# Side-chain recognition at the surface of an imm11 family protein

A surface built mostly from loops poses an awkward chemical problem. On the imm11 family protein from Alloalcanivorax xenomutans, the binding site mixes prolines, aromatic rings and aliphatic side chains with charged and polar groups. A partner must cover the nonpolar patches without stranding polar atoms away from water. Here that partner is a 78-residue minibinder. Every structure and outcome described below is computed, and none is measured.

Target sequence: MTERQYFELDSDMSLAAKPWYIWVNEDEMTEKWVPTRELPFGGLDVSVPLIMKFDKKKPIKSLRDAYIVHPSMWMVNGRLRELLESIDPEAFVFASIDMDYSNFDEPGPQFWLCDLVRFLDCVDEERSTIKCQEGIPMKNYIRLIDVEMKPEIIGDAHAFRLTHSPLIQIVDDVLVDALKKEKIRAFSFKPIKRQN

Starting binder sequence: MSKKAKKIVELINNAPEAPNLKAKETSKGIKITVKEGEREFTYILTIPRLVYVITKDIKDDDLLLELIDIIFFGEDDE

A model of the two together, with the target as the first chain:
Amino acid sequence: MTERQYFELDSDMSLAAKPWYIWVNEDEMTEKWVPTRELPFGGLDVSVPLIMKFDKKKPIKSLRDAYIVHPSMWMVNGRLRELLESIDPEAFVFASIDMDYSNFDEPGPQFWLCDLVRFLDCVDEERSTIKCQEGIPMKNYIRLIDVEMKPEIIGDAHAFRLTHSPLIQIVDDVLVDALKKEKIRAFSFKPIKRQN
Amino acid sequence: MSKKAKKIVELINNAPEAPNLKAKETSKGIKITVKEGEREFTYILTIPRLVYVITKDIKDDDLLLELIDIIFFGEDDE
Repeated sequence: MTERQYFELDSDMSLAAKPWYIWVNEDEMTEKWVPTRELPFGGLDVSVPLIMKFDKKKPIKSLRDAYIVHPSMWMVNGRLRELLESIDPEAFVFASIDMDYSNFDEPGPQFWLCDLVRFLDCVDEERSTIKCQEGIPMKNYIRLIDVEMKPEIIGDAHAFRLTHSPLIQIVDDVLVDALKKEKIRAFSFKPIKRQN
Repeated sequence: MSKKAKKIVELINNAPEAPNLKAKETSKGIKITVKEGEREFTYILTIPRLVYVITKDIKDDDLLLELIDIIFFGEDDE
């Protein structure tokens, strides 16, 4: 079995910042929300759809395929959702967003709220260089410097969060290559292994 | 008003190393606002869960470790 490479997934900040979404009903939806990673969508009540719009009128072609929704969720369009479901159907959950394109001359793409819900304790700490906090009753990876994974824990998973740093999202080269092949405009990928 | 929460809020708001962060105690936990250029991101977390979030948003390691020490070893009054 060929050894897979792994990457930290983040928002591509080299792409143009605008247009960016405005979460129209954010205050109403988050008033009683206490975020947790123990529930899908951080425990947000997604039976009420998020209402999103973009802050400036631009050509629909200028929109990204995904936008980060803190703390570590995404709003993703249809072609990205289909790709994620085809590669790793068990890793992600999706919820409805109502898009408001009234400030555009034409309809725009549909988006969904997307959450990565697989957690793996898969870092080989003996073979890795990580900055782990000492002297607390829980394990906390505060920096990943040069990480080796335990492939027996990962199995066939292509995307996952780390149990001891759950806002860090990890993807493998299979998923990265698929995203690049489809020219998905959203993400940066930082290798978790140091390159010499 | 929690002593622990007050210390966390004061440390974040007064840290010159993290001018892009604001914190406020609420009835639901600590509200963190992160500003990146024109964008603001806000989350409200209970104190134990905050450690996972601030690891990503606090770039200065000494500040981060001080916050985590308060979370786990600070005085926890009602």

All substitutions are in the binder. Each mutant is compared with the reference, the highest-ranked design up to that point, beginning with the starting sequence.

## I44S and D57Y

Binder I44, in the third strand, only grazes target P35, while D57, in the second helix, has no persistent contact. The mutant is a better predicted binder and becomes the reference.

S44 brushes target P35 and H70, Y57 brushes target P71, and binder V53 loses its contact with target L167. Removing a charge near a nonpolar patch may help, but such light contacts explain little.

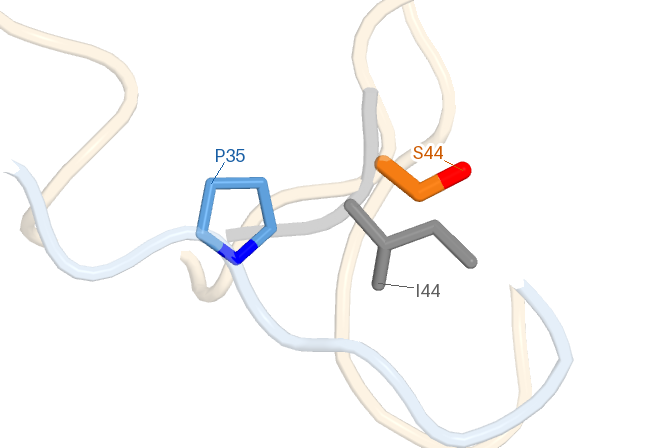
I44S beside target P35, with the old side chain gray, the new one orange and target residues blue, as in all the close-ups. The close-ups each come from a single predicted structure, whose polar contacts are dashed; the text counts only contacts that most of the models share.

## Y43L and K56Y

Strand residue Y43 rests against target H70 and P71, and helical K56 forms a salt bridge with target D10. Predicted binding is stronger, and both substitutions are carried forward.

L43 keeps the same partners, while Y56 lies against target L167 and I168. Binder F41 shifts from target W20 and I68 toward H70, and binder V51 gains target M138. Covering two aliphatic side chains with a ring plausibly outweighs the lost ion pair, although neither substitution is tested alone.

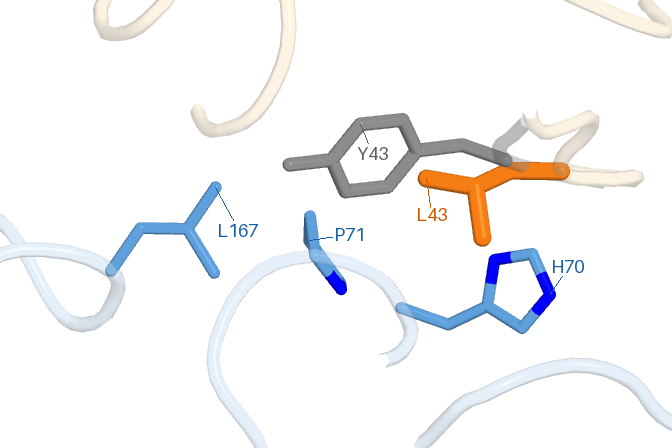
Y43L with target H70, P71 and L167.

## Y52F and D60F

Y52, in the second helix, contacts target M138, N140 and P166; loop residue D60 just reaches target R143. This mutant scores far below the reference and is set aside.

No reliable binding arrangement emerges. The tyrosine hydroxyl may matter, or phenylalanine may be ill suited to a loop position that held a charge.

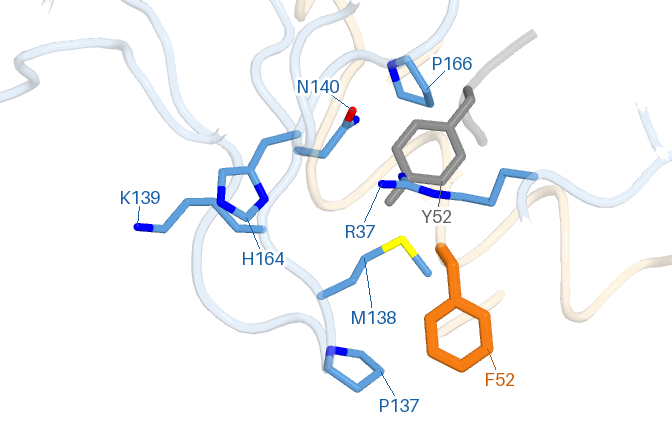
Y52F, overlaid on the earlier design's pose, with target residues including M138, N140 and P166.

## F41W and D61K

Strand residue F41 sits against target H70 and P71. D61, in the third helix, forms salt bridges with target K131 and R143. Predicted binding is much weaker, so the reference stands.

The mutant cannot be placed on the target with confidence. Lysine facing two positive groups would turn attraction into repulsion, and the larger indole could also crowd its site.

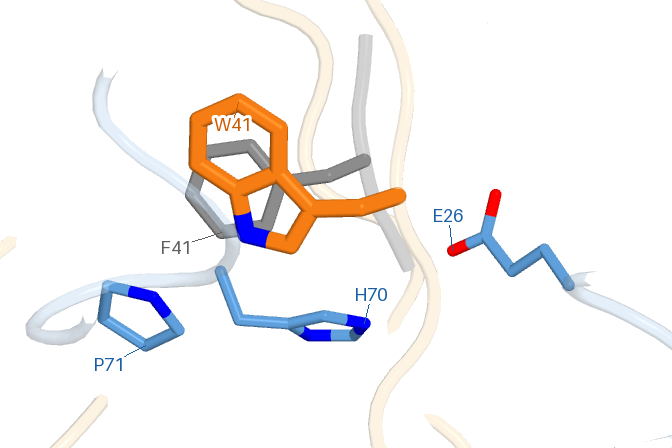
F41W with target E26, H70 and P71.

## F41L and L45M

F41 covers target H70 and P71, and loop residue L45 leans on target P35. The pair is expected to hurt greatly and is not kept.

L41 only skims target Y21 and H70, and M45 skims target V34 and P35. Binder Y56 also loses target I168. Both replacements are hydrophobic, which suggests that shape matters here as well as nonpolar character.

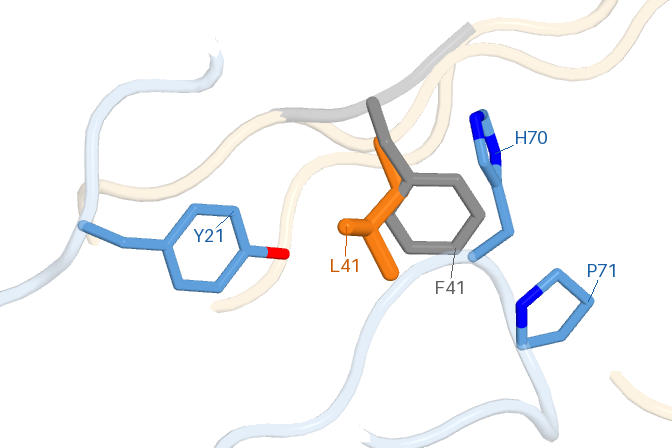
F41L with target Y21, H70 and P71.

## F41D and L64F

F41 again starts against target H70 and P71, while L64, in the third helix, meets target I142. The mutant ranks far lower and is dropped.

The prediction yields no dependable complex. Aspartate would put a charge where a ring covered proline, and phenylalanine may be too bulky beside target I142. Either could be responsible.

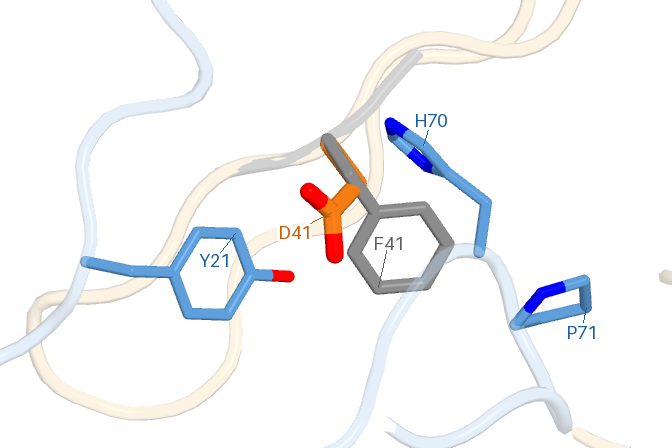
F41D, superimposed on the earlier design's pose, with target Y21, H70 and P71.

## S44V and P48I

S44 lightly touches target W33, V34 and P35, and P48, in the second helix, grazes target M138. Predicted binding is essentially unchanged, and the reference is retained.

V44 makes the same faint contacts, whereas I48 makes no lasting ones. Extra hydrophobic bulk seems to earn nothing when it covers no more of the target.

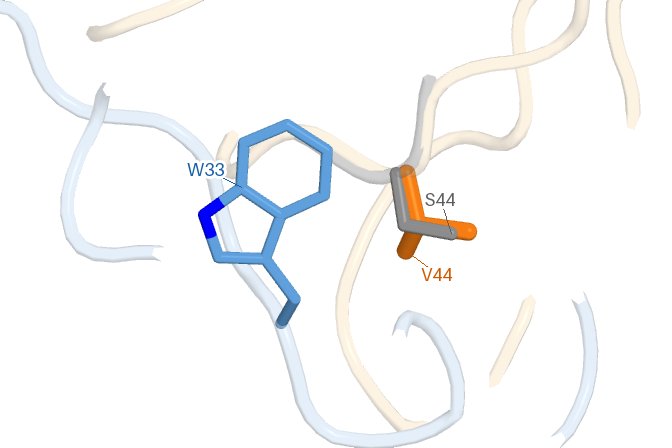
S44V beside target W33.

## R49M and I70A

R49, in the second helix, lies against target T36 and hydrogen-bonds to it. I70, in the third helix, has no regular partner on the target. The mutant scores above the reference and replaces it.

M49 keeps the contact with target T36 without the hydrogen bond, and A70 remains out of contact. Methionine may offer similar reach without the cost of desolvating a charge, though alanine could contribute through the binder's own fold.

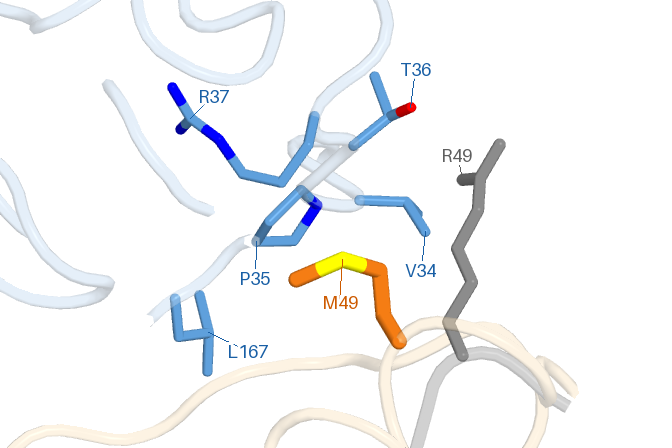
R49M with target V34, P35, T36, R37 and L167.

## R39M and Y57F

Strand residue R39 lies against target W20, and Y57 grazes target H70. Together these substitutions are expected to help, and the mutant becomes the reference.

M39 settles against target I68, while F57 brushes target P71 and L167. Binder E38 gains a salt bridge to target K18, binder L43 gains target P35, and binder Y52 gains target H164. Two less polar side chains may let the whole interface seat more closely.

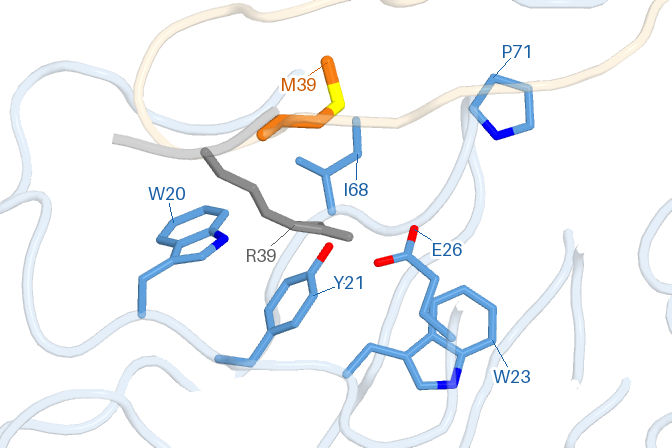
R39M among target residues including W20, I68 and P71.

## Y52W and F57Y

Y52 now contacts target M138, H164 and P166, and F57 lightly touches target P71 and L167. The result is a much poorer predicted binder, which is discarded.

W52 exchanges target H164 for L167, and Y57 hydrogen-bonds to target H70. Binder E38 loses target W20, and binder M39 loses target I68. Since earlier references tolerate Y57, the bulkier tryptophan is the likelier cause.

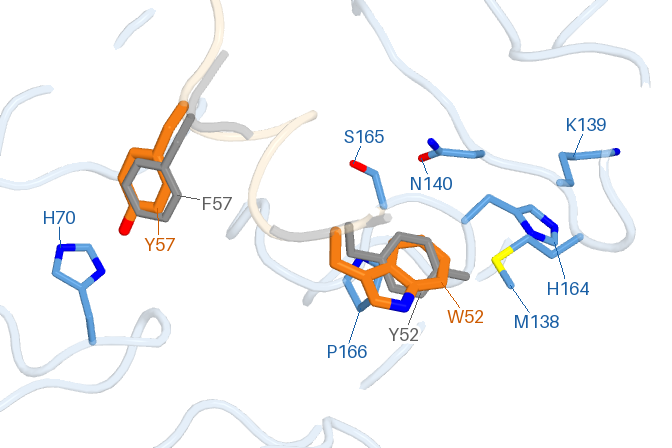
Y52W and F57Y with target residues including H70, M138, H164 and P166.

## F41G and Y52W

F41 meets target H70 and P71, while Y52 meets target M138, H164 and P166. This combination ranks far below the reference and goes no further.

G41 makes only a glancing contact with target E26, and W52 again trades target H164 for L167. Binder V34 and E36 move onto target H70, but binder Y56 loses target I168. The rearrangement apparently cannot compensate for one ring removed and another enlarged.

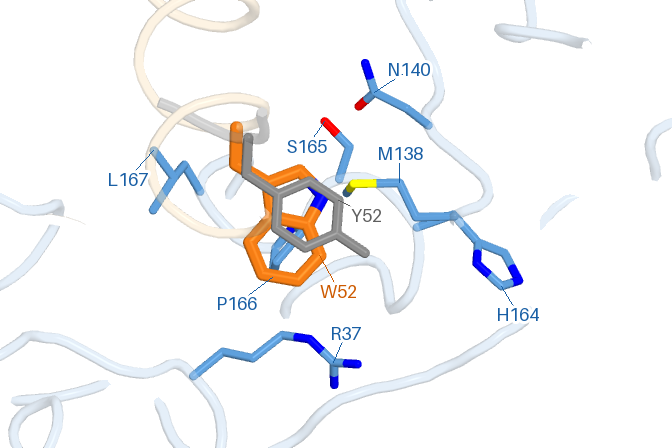
Y52W in the F41G mutant, with target residues including M138, H164, P166 and L167.

## I30V and Y52W

I30, in the second strand, makes no sustained target contact; Y52 has its usual partners, target M138, H164 and P166. Predicted binding is weaker, and the reference stays.

V30 also stays off the target. W52 keeps target M138 and P166 and adds R37 and L167, but loses H164. Binder F41 slips off target P71, and binder T55 loosens against target N140. All three W52 mutants rank lower, suggesting that the indole disturbs the fit, although it never appears alone.

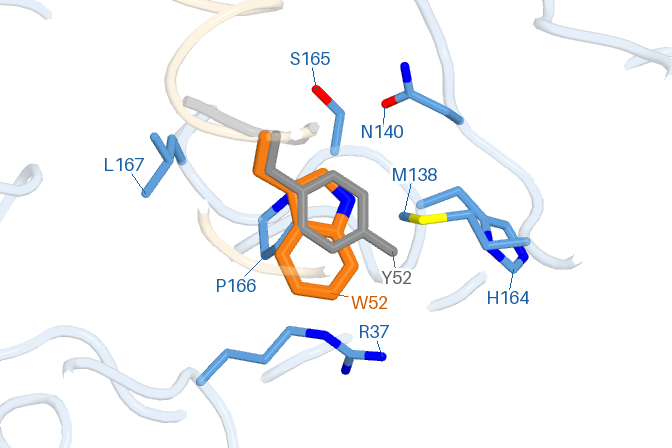
Y52W in the I30V mutant, with target residues including R37, M138, P166 and L167.

## F41L and V53W

F41 spans target H70 and P71, and helical V53 just reaches target L167. The mutant scores far lower and is rejected.

L41 holds only target H70, while W53 contacts target P71 and L167. Every mutant that replaces F41, whether with a larger, smaller or charged residue, suffers a large predicted loss. Each carries a second substitution, but the pattern points to a close fit for the phenyl ring.

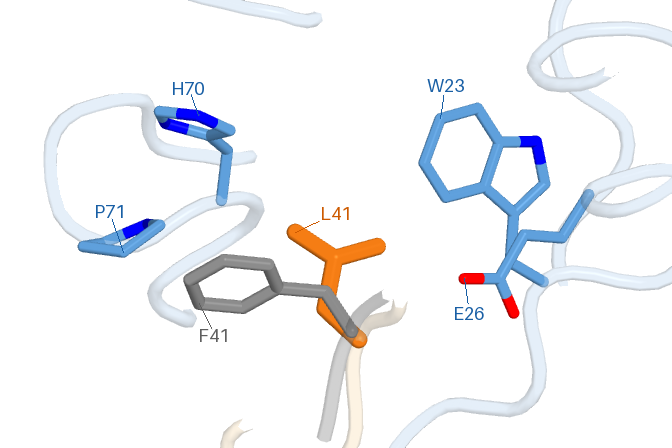
F41L with target W23, E26, H70 and P71.

## L43V and D60E

In the current reference L43 rests on target W33 and P35, and D60 grazes target R143. These substitutions are expected to hurt, and neither is adopted.

V43 and E60 keep the same partners, so the contacts do not explain the decline. The shorter valine may simply fill its space less well.

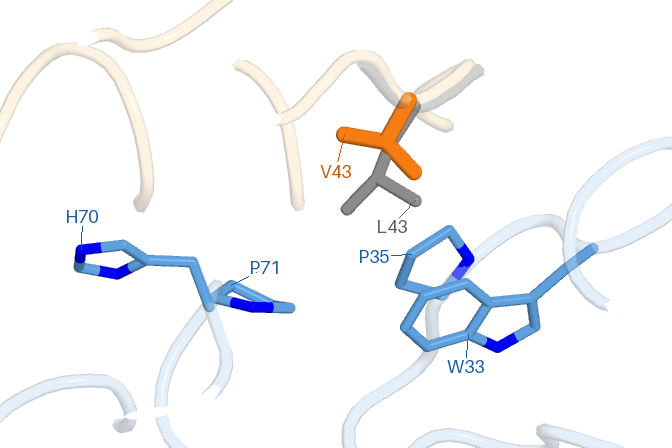
L43V with target W33, P35, H70 and P71.

## E38K and I58M

Loop residue E38 contacts target A17, K18 and W20, forming a salt bridge with K18 while lying near the like charge of target D55. The backbone of I58, in another loop, hydrogen-bonds to target R143. The mutant ranks about level with the reference, which remains in place.

K38 hydrogen-bonds to the backbone of target K18 and still touches W20. M58 preserves its backbone bond, though binder K59 loses its own to target R143. With both charges nearby on the target, reversing the sign at position 38 may exchange one compromise for another.

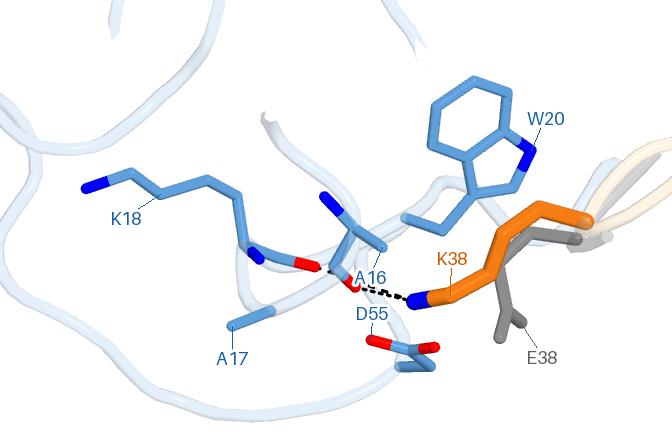
E38K with target A16, A17, K18, W20 and D55.

## M49L and T55D

M49 lightly touches target P35, R37 and L167. T55, in the same helix, hydrogen-bonds to target N140 and fits against N140 and I142. Predicted binding is far weaker, and the mutant is abandoned.

No trustworthy bound structure is obtained. Aspartate would lose threonine's hydroxyl and methyl groups and press a charge against isoleucine, a plausible cause, although L49 cannot be excluded.

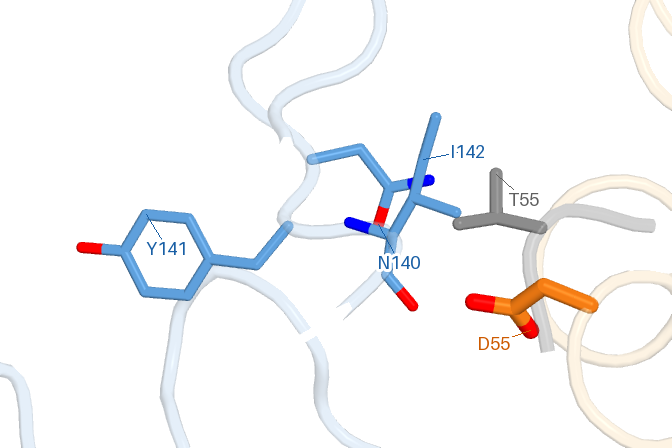
T55D with target N140, Y141 and I142.

## The resulting design

The best design overall is the reference established by R39M and Y57F. Relative to the start it carries R39M, Y43L, I44S, R49M, K56Y, D57F and I70A. It is a far better predicted binder, with a confidently modelled interface.

Final binder sequence: MSKKAKKIVELINNAPEAPNLKAKETSKGIKITVKEGEMEFTLSLTIPMLVYVITYFIKDDDLLLELIDAIFFGEDDE

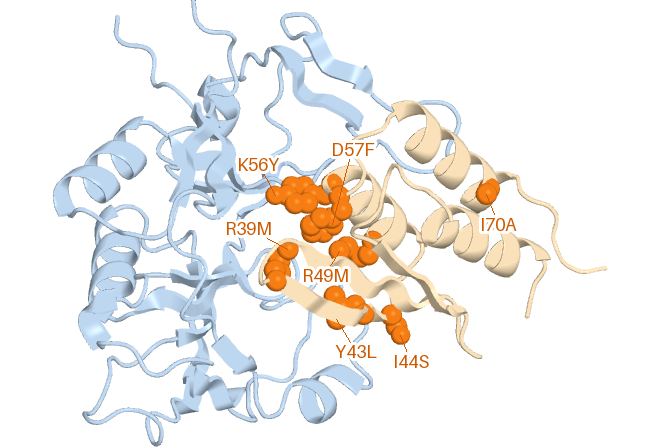
The final complex, with the target pale blue, the binder pale orange and side chains that differ from the start shown as orange spheres.

## What this target asks of a binder

The predictions favor three well-fitted rings: binder F41 on target H70 and P71, Y52 on target M138, H164 and P166, and Y56 on target L167 and I168. Around them they favor nonpolar side chains, with binder M39 on target I68, L43 and L45 on target P35, and L64 on target I142, plus the lightly engaged M49 and F57. Binder I68, F72 and F73 cover the target loop around I136, but are never varied.

The favored polar contacts are a small hydroxyl side chain at binder position 55 for target N140, an acid at 61 for target K131 and R143, and backbone hydrogen bonds from 58 and 59 to target R143. Positions 38, 44, 48 and 58 appear more forgiving of side-chain changes.

Because substitutions come in pairs, individual assignments remain inferences. Within that limit, the predictions argue against replacing F41 or Y52, shortening L43, placing a charge at 55 or reversing the one at 61.